Replacements in a minibinder against a Salicaceae RAB6-interacting golgin

The surface that the binder covers is helical: a long strip of a RAB6-interacting golgin from Salicaceae, where leucines, isoleucines and methionines lie among polar and charged side chains. The binder is an 88-residue minibinder that lays two helices along it. Every structure and every effect on binding described here is a computer prediction, not a measurement.

Target sequence, possibly one domain of the protein: MERLKTDMVEIGEGQKRIREGQREIRQKFEEIESECRKLREETMNLAGQSDYNQIRINLMFAILKARQDSDFARADHLTRLLREEMEKQEQGGKAGLVG

Starting binder: DDEELRKRLKKLEDEKKEQLPVVDEMLEVVADDDDDDDDDREIEELIEELKKYIRKTYKQAKKILRIVRRPERDDRRADDDDDDDDDD

In silico complex, binder last:
Amino acid sequence: MERLKTDMVEIGEGQKRIREGQREIRQKFEEIESECRKLREETMNLAGQSDYNQIRINLMFAILKARQDSDFARADHLTRLLREEMEKQEQGGKAGLVG
Amino acid sequence: DDEELRKRLKKLEDEKKEQLPVVDEMLEVVADDDDDDDDDREIEELIEELKKYIRKTYKQAKKILRIVRRPERDDRRADDDDDDDDDD
């Protein structure tokens, strides 16, 4: 009987420590989740840049092939298209890299 | 899911690393045409700009990979170290 009050106080203090630990663990999980989300966004932006670079490489190959074939009208057309795409990318760089 | 991001980033890094020699070869092809054409100069400028974009993408992928790989190399981080001294 006399110990019951002391035991209840000790249980209450232990529960406090458990709740504080649970809160710290939850905060760490939220920090990890936020970091993962940020890395995923950066990776998606990078993948978009990579797709744009691939398209530009393919256009450049087509330009060089047209010049090799002496198809200079096609080469000029493709060169202008490539330049427009690169200028578009520069203007949209601050808004994002999504192609 | 971090492992999927790492795999994609490494793939991107490797792709861009492989594309740089290809772009350098394109520059050599255009440079062999010694005509000083306006078209040659424009194409060389476009290739150089393309090289810049590829290099930028490569560096960004490398940078993000370094961030993702940090938790896997604890000995390097534990050695760094000085943060524990600065608190007090």

Each trial makes three replacements in the reference, the best design so far, so an outcome belongs to the whole set. The starting binder is the first reference.

Trial 1 is the K16F, V23L, A78L variant. Predicted verdict: a plainly improved binder. Lys16, on the first helix, hydrogen-bonds to target Ser50. Phenylalanine gives that up but lies against both Ser50 and target Leu46, probably covering more nonpolar surface. Binder Glu15 takes up a bond to Ser50, and binder Gln19 switches from target Gln54 to Asn53. Leu23 grazes the target, while Leu78 makes no lasting contact. This variant becomes the reference.

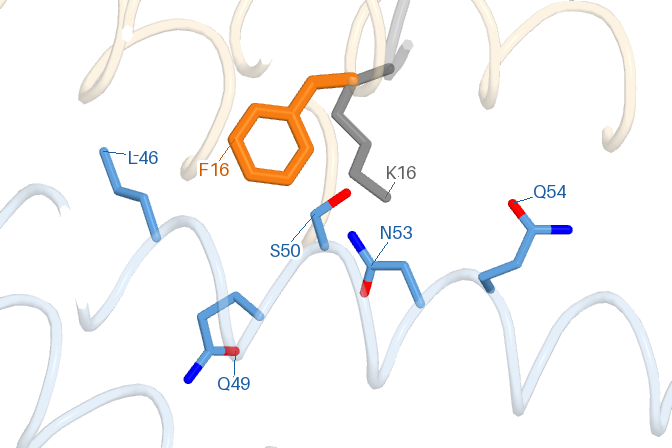
K16F near target Leu46, Ser50 and Asn53, with the old side chain gray, the new one orange and target residues blue. Each close-up shows one of several predicted models, with close polar atoms joined by dashes; the text follows the consensus of the predictions, so the two can differ.

For trial 2, consider D2I, D39S and P71L, which are predicted to improve binding greatly. Pro71, on the second helix, has no steady partner, whereas leucine meets target Ile32, Glu35 and Cys36. Ile2 brushes the same area, and binder Leu78 now reaches target Lys28 and Phe29. Ser39 removes a negative charge beside target Asp76. A longer nonpolar interface and less repulsion may both help. All three are carried into the new reference.

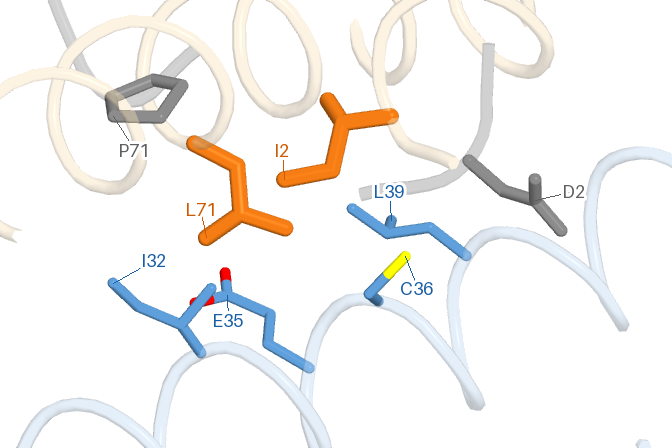
P71L and D2I by target Ile32, Glu35, Cys36 and Leu39, with the old binder laid onto the new pose.

For the L9H, Q19L, I64H variant of trial 3, modelled binding deteriorates sharply. The histidines add hydrogen bonds to target Thr43 and Glu42, but Leu19 cannot keep glutamine's bonds to target Ser50 and Asn53. Losing these, or partly burying a polar ring beside target Leu39, may outweigh the gains. The reference stays.

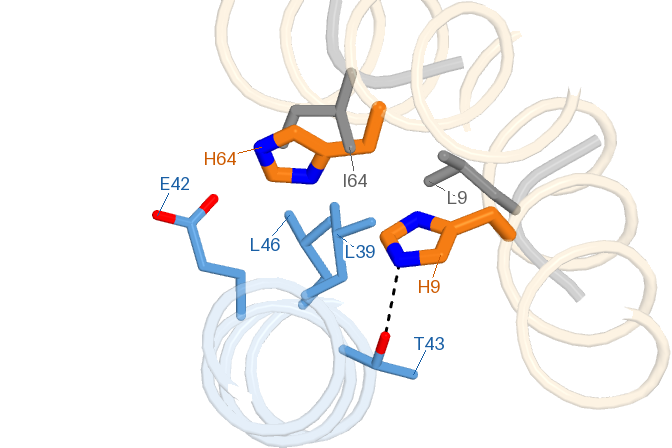
I64H and L9H near target Leu39, Glu42, Thr43 and Leu46.

Trial 4, with R8L, L23F and V68Q, is worth a look, because it is predicted to impair binding severely. Leu8 rests on target Thr43 and Met44, where arginine made only light contact, and Phe23 meets target Ile57. However, Gln68 puts an amide against target Leu39, and binder Gln19 loses its bonds to Ser50 and Asn53, perhaps disturbed by the bulky ring one turn away. The variant is dropped.

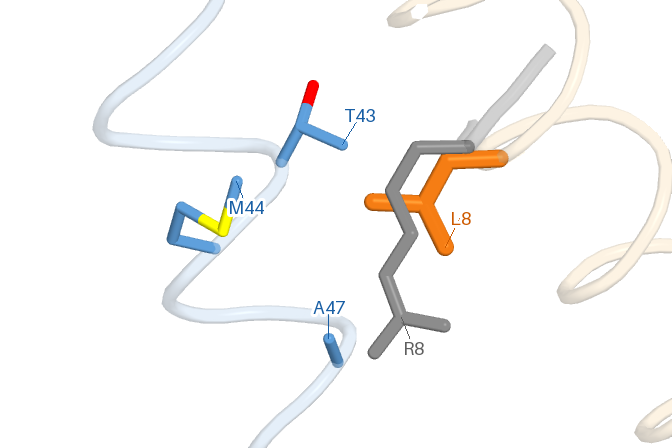
R8L beside target Thr43, Met44 and Ala47.

Trial 5 is the F16K, M26E, S39A variant. Computed verdict: a greatly impaired binder. Met26 spans target Ile57, Met60, Phe61 and Leu64. Glutamate keeps only Phe61 and Leu64, and its charge is probably costly on so oily a patch. Restoring Lys16 also forfeits the contact with target Leu46, while Ala39 changes little. The reference stands.

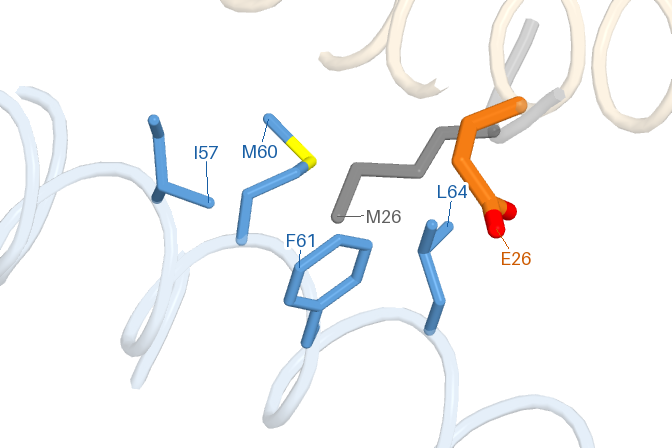
M26E facing target Ile57, Met60, Phe61 and Leu64.

In trial 6, consider D1W, Y53L and R70K, which worsen predicted binding considerably. Tyr53 hydrogen-bonds to target Gln49 and leans on Gln89; leucine only skims target Arg56 and Met86, with no polar group to offer. Trp1 trades a backbone bond to target Arg40 for contact with Cys36, and position 70 stays unengaged. Lost polar pairing, including binder Gln19's with Ser50, may be the cost. Nothing is kept.

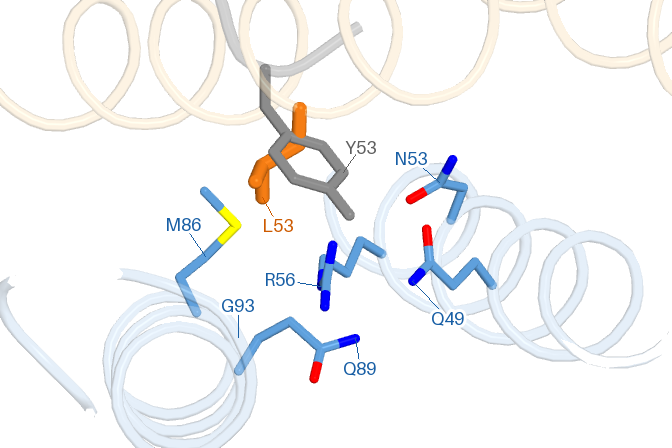
Y53L among target Gln49, Arg56, Met86 and Gln89.

For the L5D, E49S, I64F variant of trial 7, computed binding persists about unchanged. Asp5 exchanges leucine's nonpolar contacts for a salt bridge with target Arg40. Ser49 removes a charge near target Glu90 but mostly lets go of Met86. Phe64 reaches beyond target Glu42 to Leu39 and Leu46. Gains and losses may cancel, and the reference is retained.

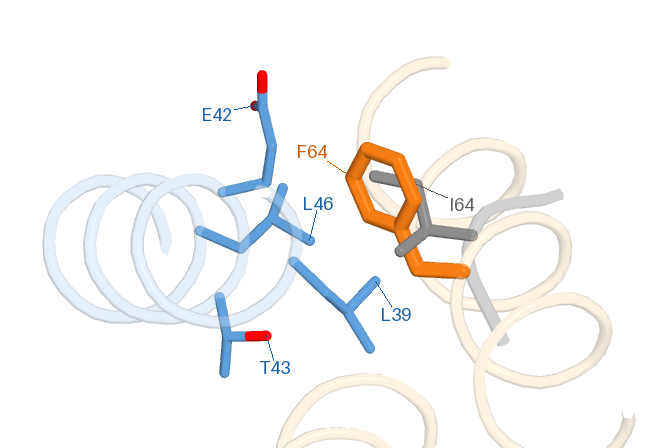
I64F against target Leu39, Glu42, Thr43 and Leu46.

Trial 8 brings Q19T, I43Y and L78I, which are expected to impair binding heavily. Tyr43 adds a bond to the backbone of target Met60. Thr19, though polar, seems too short to reach target Ser50 and Asn53, and Ile78 keeps target Lys28 but loses Phe29. The set is discarded.

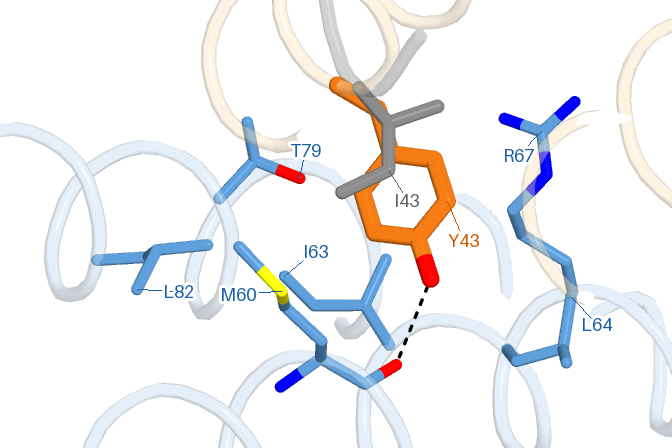
I43Y near target Met60, Ile63, Leu64 and Arg67.

Trial 9 is the I2Y, L5E, I47K variant. Predicted verdict: a much weaker binder. Tyr2 bonds to the backbone of target Ile32, and Glu5 pairs with target Arg40 and Thr43 while leaving Leu39. Lys47 brings a charge to target Met60. Since an acid at position 5 is tolerated in trial 7, the lysine is a plausible culprit, though it is not isolated. The reference holds.

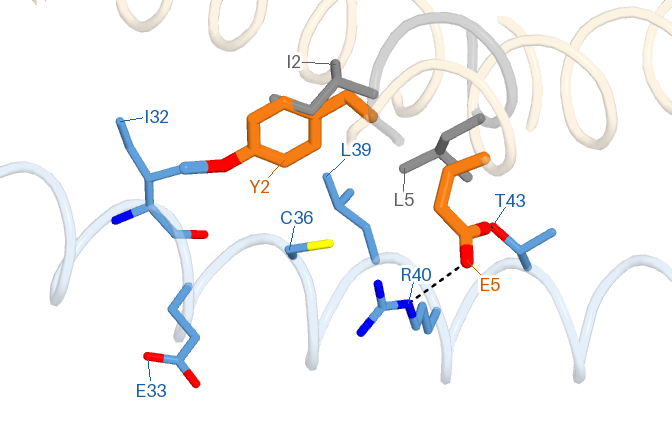
L5E and I2Y near target Ile32, Cys36, Arg40 and Thr43.

For trial 10, consider L5N, L50V and D74F, which lower modelled binding steeply. Asn5 bonds to target Thr43 but leaves Leu39. Val50 keeps target Arg56 and Met60 and adds Met86, and Phe74 settles on target Ile32. Binder Gln19 loses its bond to Ser50, but the contacts hardly explain so large a drop. None is carried forward.

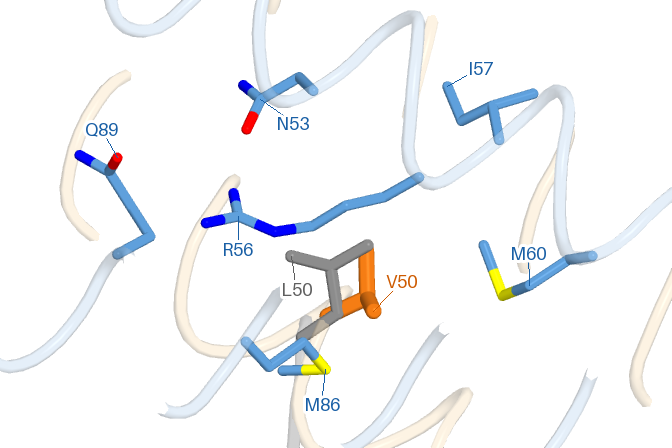
L50V near target Arg56, Ile57, Met60 and Met86.

For the F16Q, E42Y, E49H variant of trial 11, predicted binding plainly deteriorates. Gln16 leaves target Leu46 and bonds to Ser50 and Asn53, apparently displacing binder Gln19 from those same partners. Tyr42 gives up the salt bridge with target Arg83, while His49 keeps glutamate's contact with target Met86. The reference is unchanged.

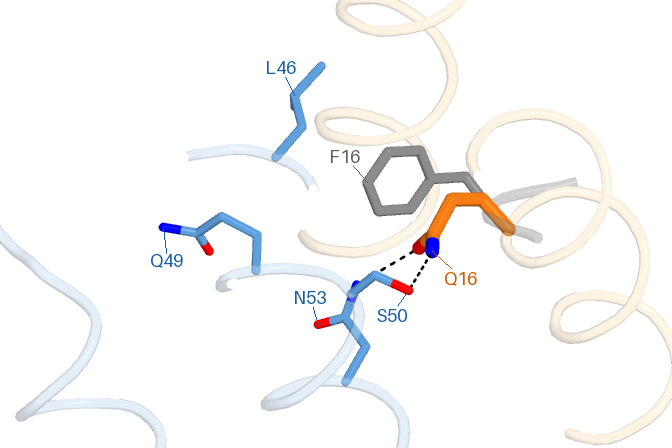
F16Q beside target Leu46, Ser50 and Asn53.

Trial 12, with E15D, L71A and L78F, greatly impairs computed binding. The shorter Asp15 loses the bond to target Ser50. Ala71 no longer reaches target Ile32, Glu35 or Cys36, and Phe78 comes away from Lys28 and Phe29. Much of the interface gained in trial 2 is undone, which supports its importance. The variant is set aside.

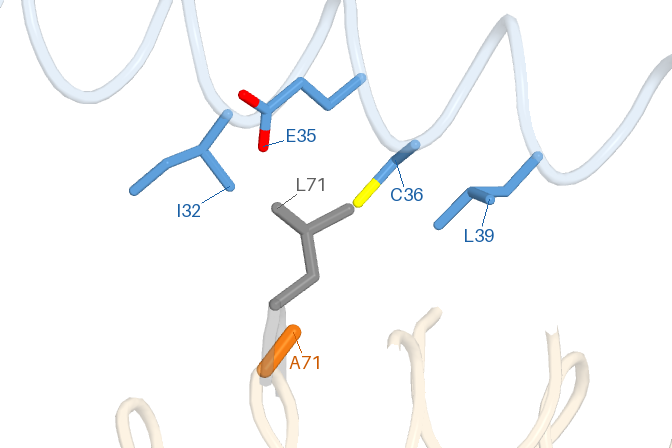
L71A opposite target Ile32, Glu35 and Cys36.

Trial 13 is the M26H, E42L, E49N variant. Modelled verdict: a severely impaired binder. His26 still meets target Met60, Phe61 and Leu64 but loses Ile57, and a rigid polar ring probably suits this patch less than flexible methionine. Leu42 touches target Arg83 without a salt bridge, and Asn49 has little contact with target Met86. The reference remains.

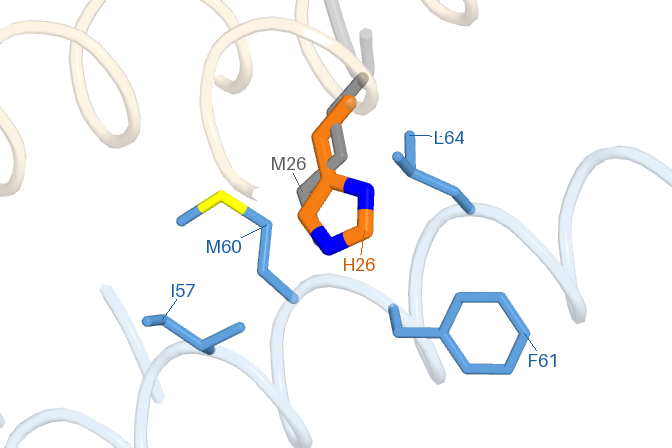
M26H facing target Ile57, Met60, Phe61 and Leu64.

In trial 14, consider E42D, E49D and I67V, which leave predicted binding about where it is. Asp42 preserves the salt bridge with target Arg83, suggesting that charge matters more than length here. Val67 still meets target Leu39, and Asp49 largely withdraws from target Met86. The reference is kept.

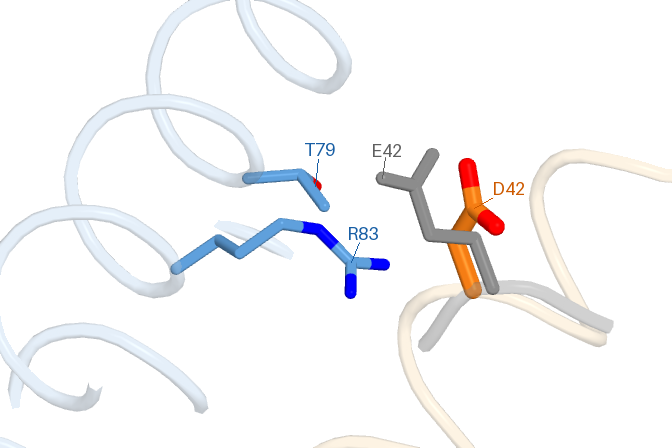
E42D with target Thr79 and Arg83.

For the E15D, Q19L, E42R variant of trial 15, expected binding falls sharply. The complex cannot be placed reliably, so the new contacts are unknown. The replacements alter both binder residues that bond to target Ser50 and put a positive charge where glutamate paired with target Arg83; either change could be damaging. The set is dropped.

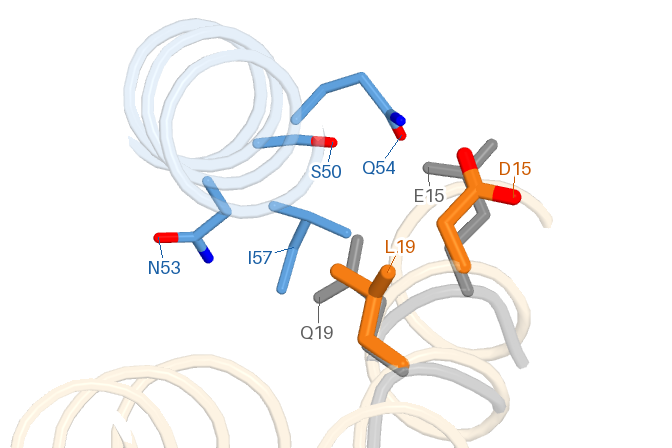
Q19L and E15D near target Ser50, Asn53, Gln54 and Ile57.

Trial 16 introduces L9Y, Q19Y and R70K, which are predicted to impair binding greatly. The modelled arrangement is again too uncertain to read. Large rings replace the leucine against target Thr43 and the glutamine bonded to target Ser50 and Asn53, so crowding is possible. Arg70 has no steady contact to lose. The reference stays.

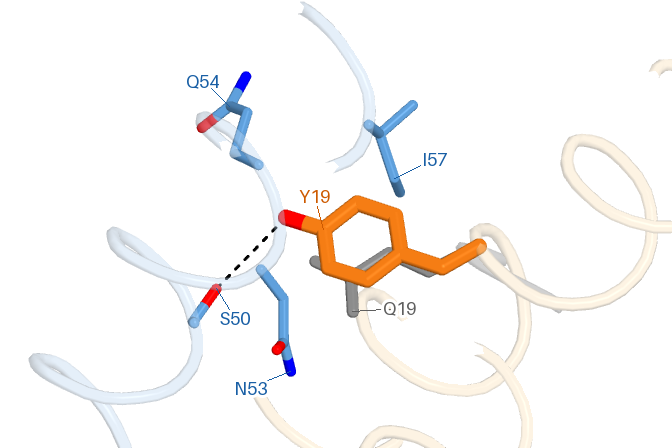
Q19Y near target Ser50, Asn53, Gln54 and Ile57.

Trial 17 is the L5M, R8Y, I47W variant. Computed verdict: a far weaker binder. Met5 shifts from target Thr43 toward Cys36, Tyr8 covers target Thr43 and Ala47, and Trp47 extends from target Met60 to Leu64. Yet binder Gln19 loses Ser50 and binder Leu46 loses target Met86, so the added bulk may be unseating the helices. Nothing is retained.

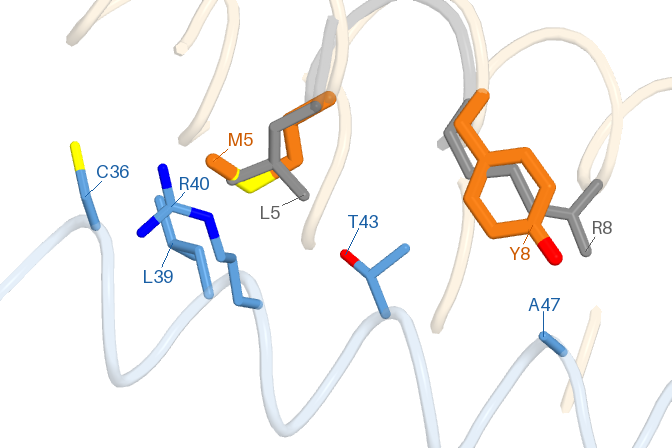
L5M and R8Y along target Cys36, Arg40, Thr43 and Ala47.

For trial 18, consider L46M, Y53E and T57N, which plainly improve predicted binding. Met46 keeps target Leu82 and Met86 and adds Arg83. Glu53 exchanges tyrosine's contacts for a salt bridge with target Arg56, which the leucine of trial 6 cannot form. Asn57 leaves target Leu46 and hydrogen-bonds to Asn53. Better matched polar partners probably contribute, and this variant becomes the reference.

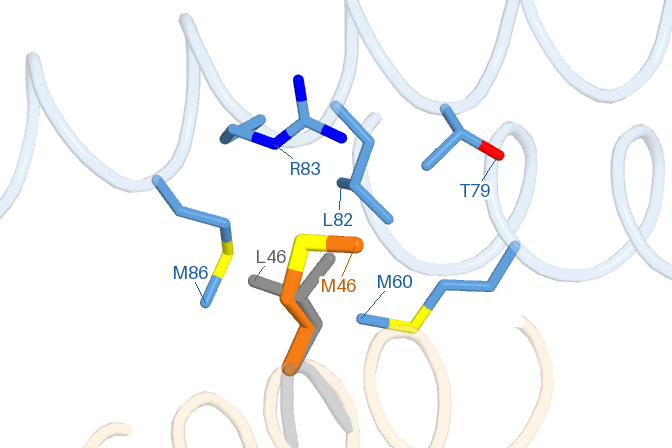
L46M near target Leu82, Arg83 and Met86.

For the L9N, A61T, D74R variant of trial 19, modelled binding is essentially unchanged. Asn9 keeps leucine's contact with target Thr43 and adds a hydrogen bond. Thr61, like alanine, only brushes target Leu46. Arg74 forms a salt bridge with target Glu31, while binder Val68 loses target Leu39. With no net gain, the reference stands.

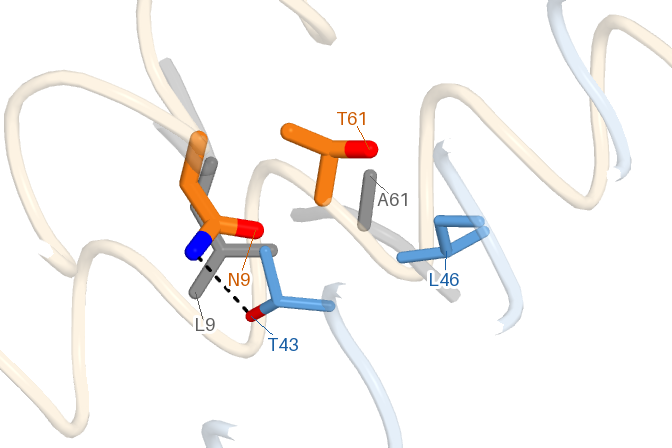
L9N and A61T beside target Thr43 and Leu46.

The best design overall is the reference from trial 18, predicted to bind far better than the start, with a confidently modelled interface. It carries D2I, K16F, V23L, D39S, L46M, Y53E, T57N, P71L and A78L.

Final binder: DIEELRKRLKKLEDEFKEQLPVLDEMLEVVADDDDDDDSDREIEEMIEELKKEIRKNYKQAKKILRIVRRLERDDRRLDDDDDDDDDD

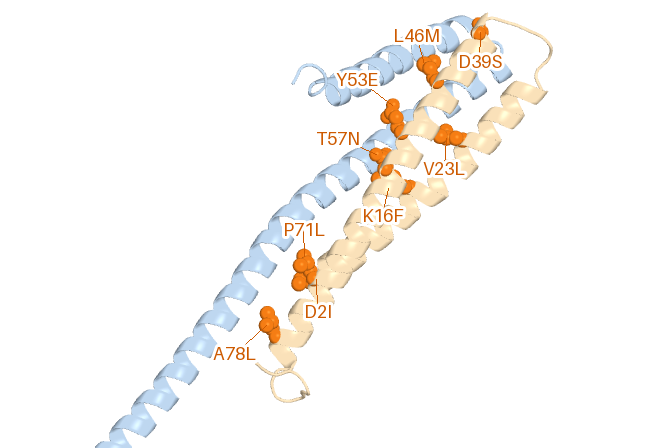
The final complex, with the target pale blue, the binder pale orange and side chains that differ from the start as orange spheres.

The predictions favor nonpolar cover along the length of this target, although no replacement is tested alone. On the binder, that means a flexible methionine at 26 for target Met60, Phe61 and Leu64, phenylalanine at 16 for target Leu46, and a modest aliphatic side chain at 47 for target Met60. Methionine at 46 suits target Leu82 and Met86, while leucines at 71 and 78 extend the interface to the stretch from target Lys28 to Glu35.

Between these patches, the predictions favor polar side chains with the reach and charge to meet a partner. Binder Gln19 bonds to target Ser50 and Asn53, flanked by binder Glu15 and Asn57, and every variant replacing it fares much worse. Acids at binder positions 40, 42 and 53 answer target Arg67, Arg83 and Arg56. Positions 5, 9, 49 and 67 tolerate some smaller side chains.

The changes to avoid, by these predictions, are polar or charged groups at binder positions 16, 26 and 47, loss of the acid at 42, trimming Leu71, and added bulk that disturbs Gln19. A new contact is seldom enough when it costs an established one.